# Changes to a minibinder against a ParB/Sulfiredoxin domain-containing protein

The target is a ParB/Sulfiredoxin domain-containing protein from *Streptomyces*.

Target sequence: MKYRGEMPTSCINDQQIRPTEYRKWRHAVRYFEQRDKDRRKVEELKVSIAERGLQVPIILGVSDRYPDVYVADGHHRAVALMQLGVLTFPFHWYWITSFGGVRMEREPFPFHLL

Starting binder: GPSAKEMAEIEARLLELIIQYSANIYGIQKSDGGEVAAYKARLKEVKKEMRELKKLAPEFDFN

This is the structural model for those sequences.
């Protein structure tokens, strides 16, 4: 059973909750700004979040081998949250094991890793 | 085409695969050589299944 929670949007940064498919958050932002499809997706998400809140939680991976927390799904949503400046966001999280293994826990999110 | 129930199942599987996709990308980033081939092989399998399921759910968007 996956755990869900909420946390401060300020935790989304290169040191605490890092991106996966981008080296740093500024690279994700730049990549999205340079492409019409991605720019529109972020803008649509900002409108939706402002009107209805984030409908699809950010999915976080937590490494069982390293003290890393990263975005497993939701880079466009994360950028939209940061640009809007909302205070908190909903998330789901999973322990990530070797070779892409995924383990669900009933324990609270390990906030001490942030 | 797929029923509403079948479409929901396909989308749930695609979400699982997205989580596995990102986990294997992360694994490649953290590995120092001995495990990289295994992560790449797993990523290839995940991408193959994602491609097949996206044919059935072409509007599904990840990330």
């Amino acid at each position: 059973m996956k755990y869900r929670g909420e946390m401060p949007t300020s935790c989304i940064n290169d040191q605490q909750i890092r991106p996966t498919e981008y080296r740093k958050w500024r690279h994700a932002v730049r990549y999205f700004e340079q492409r019409d499809k991605d720019r529109r997706k972020v803008e649509e998400l900002k409108v939706s979040i402002a009107e209805r809140g984030l409908q699809v939680p950010i999915i976080l991976g937590v490494s069982d081998r390293y003290p890393d927390v990263y975005v497993a799904d939701g880079h466009h949503r994360a950028v939209a949250l940061m640009q809007l400046g909302v205070l908190t966001f909903p998330f789901h999280w999973y322990w990530i094991t070797s070779f892409g293994g995924v383990r669900m826990e009933r324990e609270p999110f390990p906030f001490h890793l942030l | 085409g797929p029923s509403a129930k079948e479409m929901a199942e396909i989308e749930a599987r695609l979400l699982e695969l997205i989580i596995q996709y990102s986990a294997n990308i992360y694994g490649i980033q953290k590995s120092d050589g001995g495990e990289v081939a295994a992560y790449k092989a797993r990523l290839k399998e995940v991408k193959k299944e994602m491609r097949e399921l996206k044919k059935l759910a072409p509007e599904f968007d990840f990330n």

All structures and effects on binding described here are computed predictions, not measurements.

## The first helix and the tail

Q: In round 1, is the N24L+Y26H variant predicted to bind more tightly than the starting binder?

A: No, predicted binding is essentially unchanged, so the start remains the parent sequence, the best design so far. On the binder's first helix, L24 rests against target F99 and G100, which N24 only grazes. The smaller H26 keeps tyrosine's hydrogen bond to target D68 but packs only against target Y70. Gain and loss may offset each other.

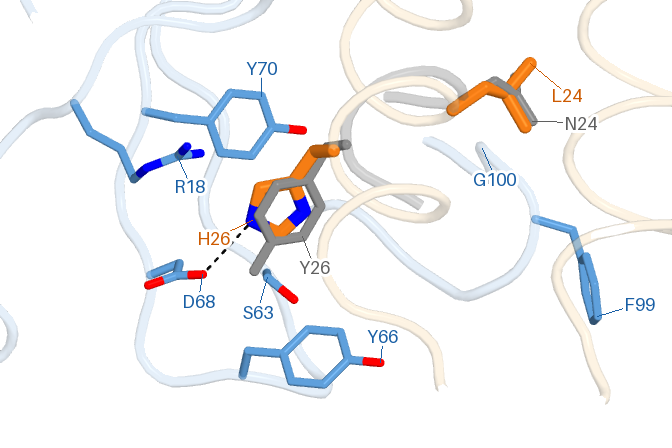
N24L+Y26H near target D68, Y70, F99 and G100, with old side chains gray, new ones orange and target residues blue. The close-ups each come from a single predicted structure, whose polar contacts are dashed; the discussion ignores those that don't recur across predictions.

Q: In round 2, is predicted binding preserved, improved or reduced following Y26H+F60Y?

A: Preserved, and the parent sequence stays. Binder H26 again bonds to target D68 and lies against target Y66 and Y70, though it loses target S63. In the binder's tail loop, neither F60 nor Y60 makes lasting contact.

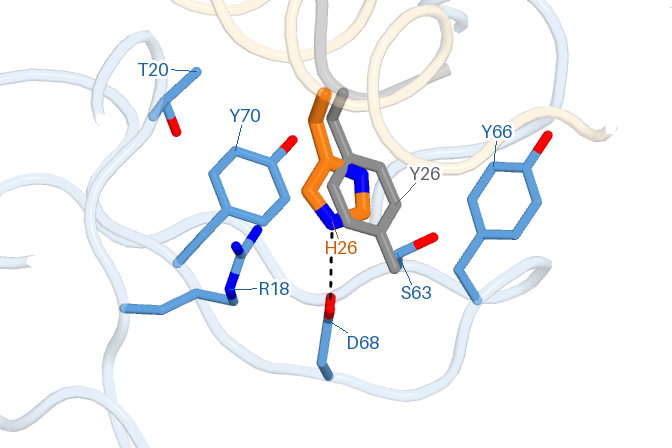
Y26H beside target S63, Y66, D68 and Y70.

Q: In round 3, is I18Q+N24H expected to be deleterious to binding?

A: No, it is predicted to be advantageous, and both first-helix changes enter the parent sequence. Binder Q18 keeps isoleucine's packing against target D73 and adds hydrogen bonds to target E21 and the backbone of target A72. An amide plausibly suits these polar surroundings better than a hydrocarbon. Binder H24 also settles against target G100, so neither change can take sole credit.

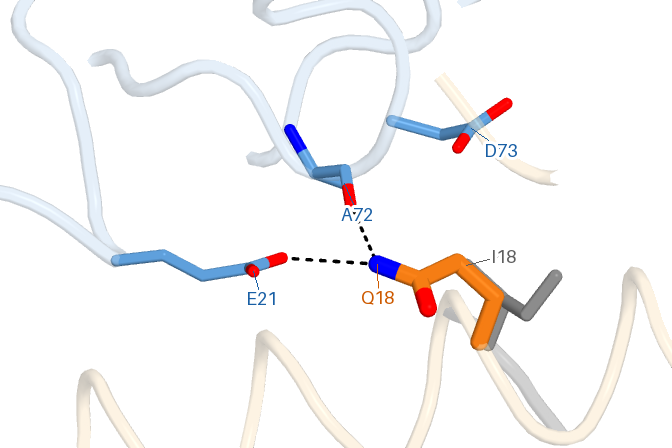
I18Q beside target E21, A72 and D73.

Q: In round 4, does Y21K tighten modelled binding relative to the parent sequence?

A: No, it is about the same, and the change is set aside. On the first helix, lysine replaces tyrosine's packing against target E21 with a salt bridge, apparently an even trade.

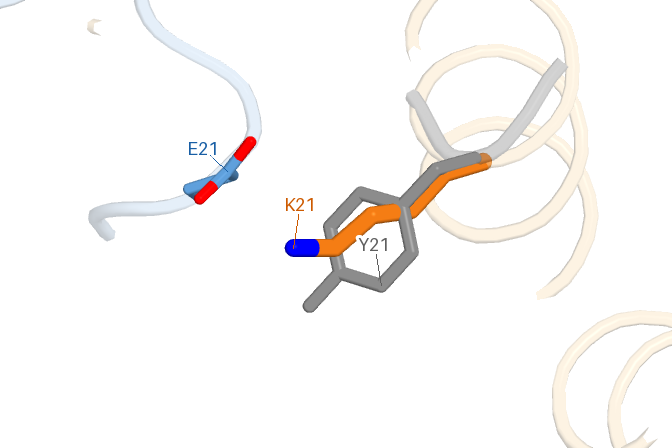
Binder Y21K beside target E21.

Q: In round 5, does Y26H alone preserve, improve or reduce predicted binding?

A: It reduces it, so Y26 stays. In this parent sequence, binder Y26 hydrogen-bonds to both target S63 and D68, whereas histidine bonds only to the latter. The starting binder has no bond to target S63 to lose, which may explain the tolerance in rounds 1 and 2, although the accompanying changes could also matter.

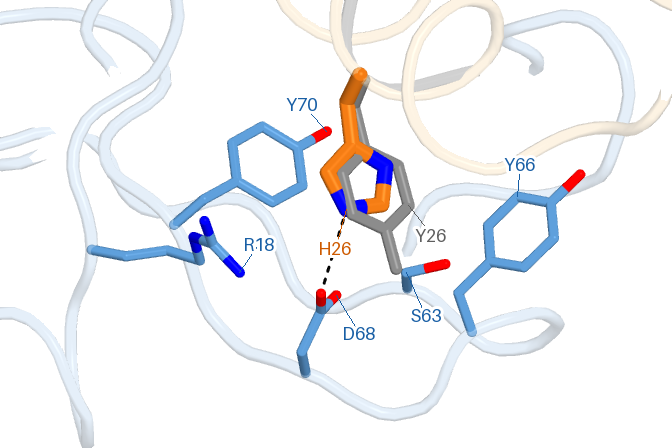
Y26H among target S63, Y66, D68 and Y70.

Q: In round 6, is S22F+A23Y deleterious to computed binding?

A: Yes, severely, and it is discarded. On the first helix, the small S22 fits against target A72, and binder A23 against target I96 and G100. Two aromatic rings may not fit there, but the variant cannot be placed reliably on the target, so its contacts offer no explanation.

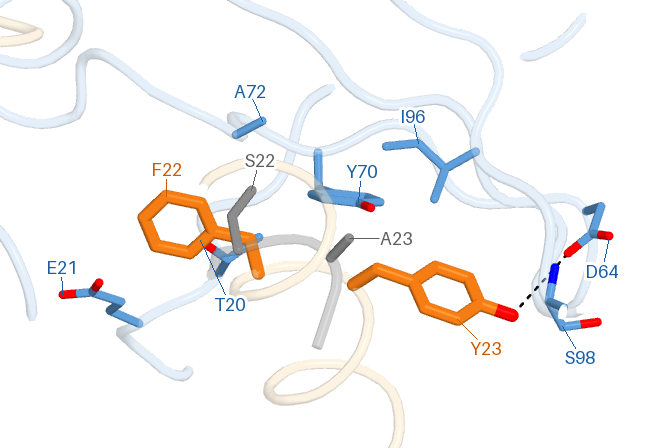
S22F+A23Y near target T20, Y70, A72 and I96.

Q: In round 7, is the Q18R+A23E variant predicted to bind more tightly than the parent sequence?

A: No, predicted binding is far weaker, and neither change is kept. Binder R18 trades glutamine's hydrogen bonds for salt bridges to target E21 and D73. Binder E23 loses alanine's contact with target G100 and puts a charge against the hydrophobic target I96. Burying that charge may be costly, though the arginine could share the blame.

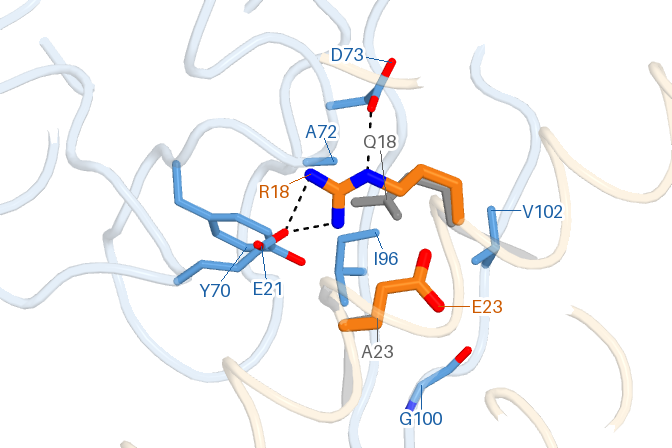
Q18R+A23E near target E21, D73, I96 and G100.

## The hydrophobic surface and the second helix

Q: In round 8, is modelled binding preserved, improved or reduced following I19L+Y39M?

A: Reduced, so the parent sequence stands. On the first helix, L19 retains isoleucine's contacts with target Y94 and V102 but misses target I59. On the second, Y39 packs against target F99 and hydrogen-bonds to its backbone, while methionine does neither and merely brushes target R65. Either loss could account for the decline.

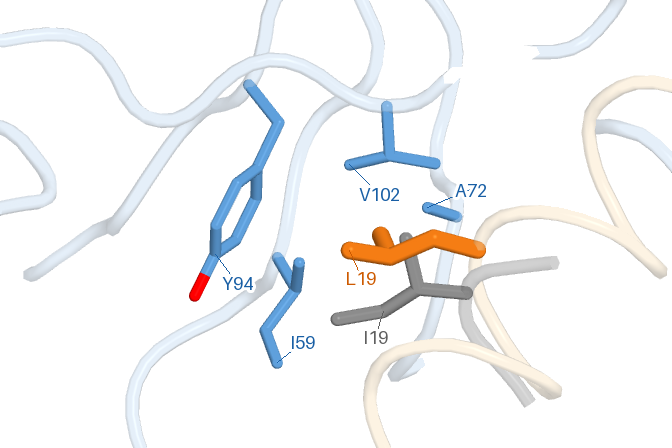
I19L among target I59, A72, Y94 and V102.

Q: In round 9, is E35Y+Y39S predicted to harm binding?

A: Yes, greatly, and both second-helix changes are dropped. Binder Y35 leans on target F99 as glutamate does, but binder S39 loses both the packing and the backbone hydrogen bond there. Together with round 8, this suggests that position 39 needs tyrosine's ring and reach.

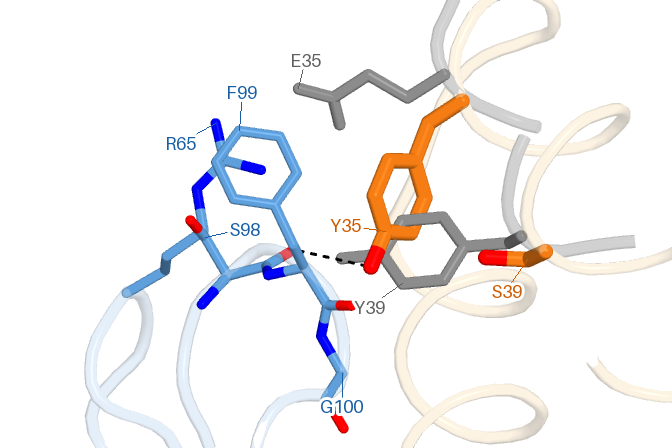
E35Y+Y39S near target R65, F99 and G100.

## The tail loop

Q: In round 10, is the F62V variant expected to bind more tightly than the parent sequence?

A: Yes, predicted binding is tighter, and F62V is carried forward. The backbone of binder F62 hydrogen-bonds to target K41, whereas valine only skims target D73. Elsewhere, binder L15 gains packing against target D73, and binder N63 rearranges its hydrogen bonds around target G74, H75 and H76. Valine's own contacts do not explain the gain; perhaps a smaller side chain lets the tail settle better.

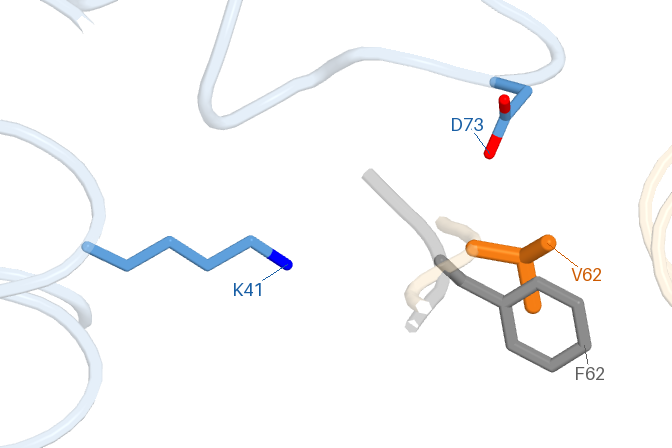
F62V beside target K41 and D73.

## The first helix around positions 22 and 26

Q: In round 11, does S22M+Y26H preserve, improve or reduce computed binding?

A: It reduces it sharply, and the parent sequence is retained. Binder M22 extends beyond serine's partner, target A72, to target T20 and E21, and binder Q18 loses its bond to that glutamate. Binder H26 gives up contact with target R18 and S63. The drop exceeds that of Y26H alone on an earlier parent sequence, hinting that methionine crowds the site.

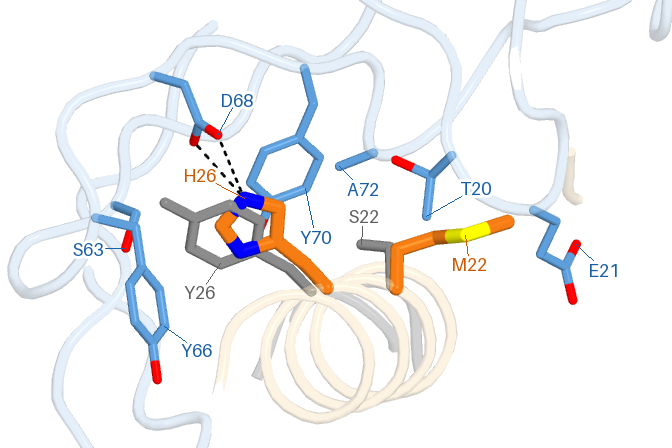
S22M+Y26H near target T20, E21, S63, D68 and A72.

Q: In round 12, is S22V+V62M deleterious to predicted binding?

A: Yes, strongly, and it is not adopted. Binder V22 adds contacts with target T20, E21 and Y70, while binder Y26 loses its bond to target S63. In the tail, M62 makes only glancing contact, as valine does. A branched side chain at position 22 may disturb the helix's fit, although its effect is not isolated.

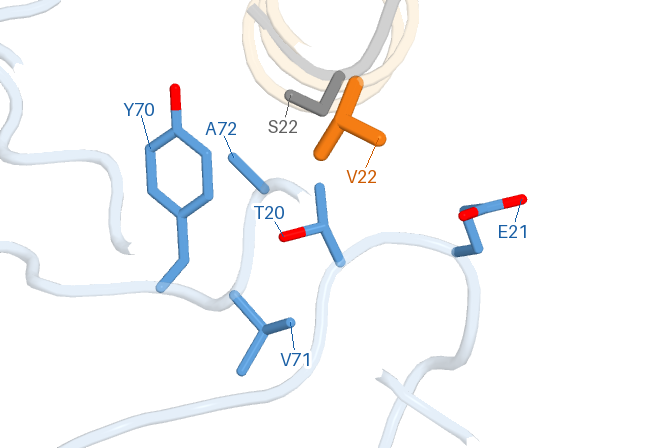
S22V among target T20, E21, Y70 and A72.

Q: In round 13, does S22H+Y26E give tighter modelled binding than the parent sequence?

A: No, it is much weaker, and the pair is discarded. Binder H22 hydrogen-bonds to target E21 and the backbone of target A72, but binder Q18 loses those same bonds. Binder E26 still bonds to target S63, yet brings a negative charge close to target D68, tyrosine's other hydrogen-bond partner. Competition and repulsion probably both contribute.

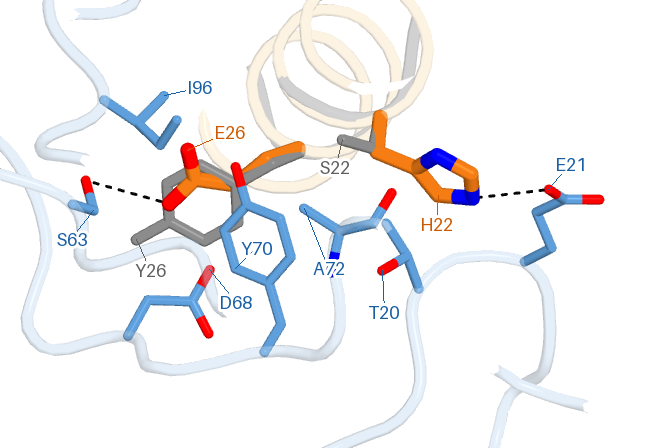
S22H+Y26E near target E21, S63, D68 and A72.

Q: In round 14, is predicted binding preserved, improved or reduced following I25V+Y26G?

A: Greatly reduced, leaving the parent sequence in place. Binder V25 sits against target T20 and E21, where isoleucine makes little contact. Glycine, however, removes tyrosine's packing and its bonds to target S63 and D68, and binder K30 loses its salt bridge to that aspartate. The missing ring is the likelier cause, and glycine also tends to destabilize helices.

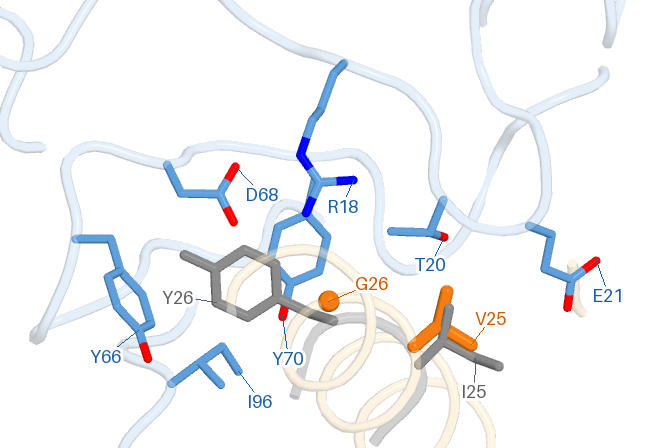
I25V+Y26G near target T20, E21, D68 and Y70.

## Contacts across both helices and the tail

Q: In round 15, is Y21K+E35R expected to be deleterious to binding?

A: No, it is predicted to help, and both changes join the parent sequence. Binder K21 again swaps packing for a salt bridge to target E21. On the second helix, R35 largely gives up glutamate's contact with target F99, while binder D32 gains a salt bridge to target R65. Y21K alone is neutral in round 4, so the benefit may come from E35R, the combination or the presence of V62.

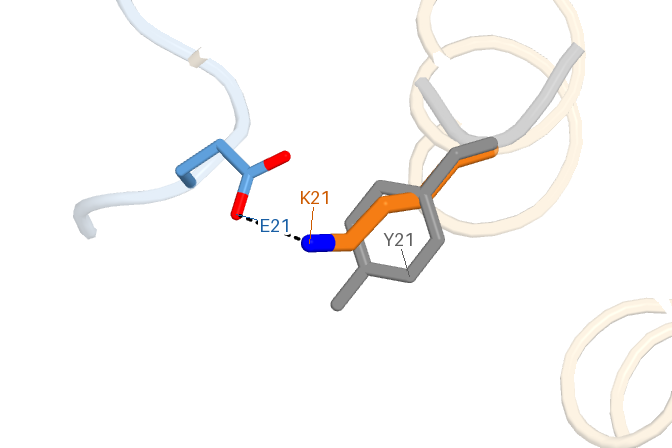
Binder Y21K next to target E21.

Q: In round 16, is the I19S+N63R variant predicted to bind more tightly than the parent sequence?

A: No, predicted binding is far weaker, and neither change is kept. On the first helix, S19 still touches target Y94 and V102 but loses target I59, leaving a small polar group on a hydrophobic patch. In the tail, R63 gains a salt bridge to target D38 but lacks asparagine's side-chain bond to target H75. Either loss may outweigh the new charge pair.

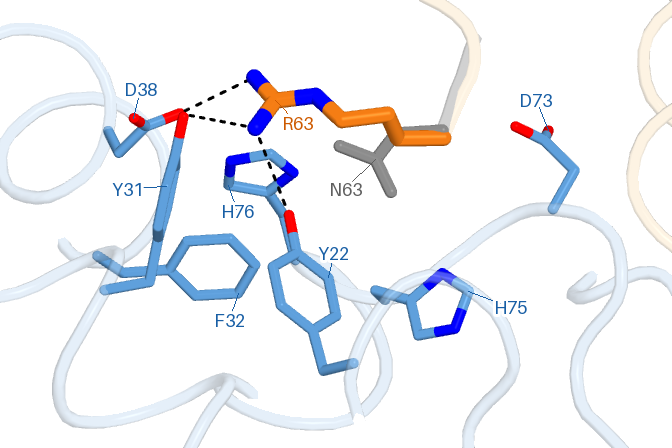
N63R near target Y22, D38, D73, H75 and H76.

## The whole interface

The best design carries I18Q+Y21K+N24H+E35R+F62V. It is predicted to bind far better than the start, and its interface is modelled with confidence.

Final binder: GPSAKEMAEIEARLLELQIQKSAHIYGIQKSDGGRVAAYKARLKEVKKEMRELKKLAPEFDVN

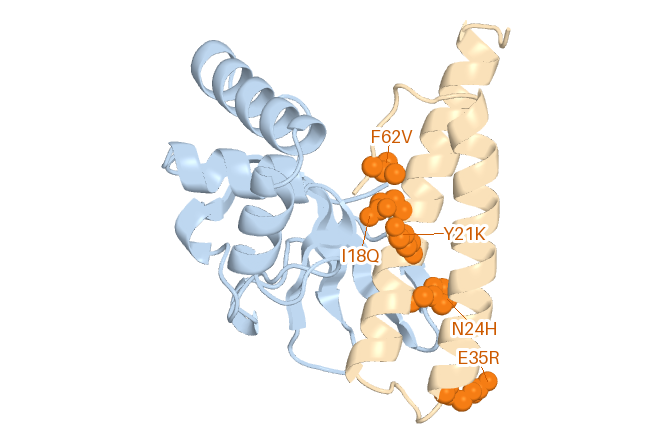
The final complex, with the target pale blue, the binder pale orange and side chains that differ from the start as orange spheres.

On the binder's first helix, the predictions favor hydrophobic I19 against target I59, Y94 and V102, small residues at positions 22 and 23, and tyrosine at 26 to pack around target Y70 and bond to target D68. They also favor a hydrogen-bonding glutamine at 18 together with H24, and K21 together with R35. Beyond that helix, binder Y39 holds target F99, valine is preferred to phenylalanine at 62, and binder N63 ties the tail to target Y22 and the stretch from D73 to H76.

The predictions disfavor variants that enlarge binder positions 22 or 23, put an acid at 23 or 26, or replace I19, Y26 or Y39, although most of this evidence comes from paired changes. An extra salt bridge or added packing does not by itself ensure better predicted binding.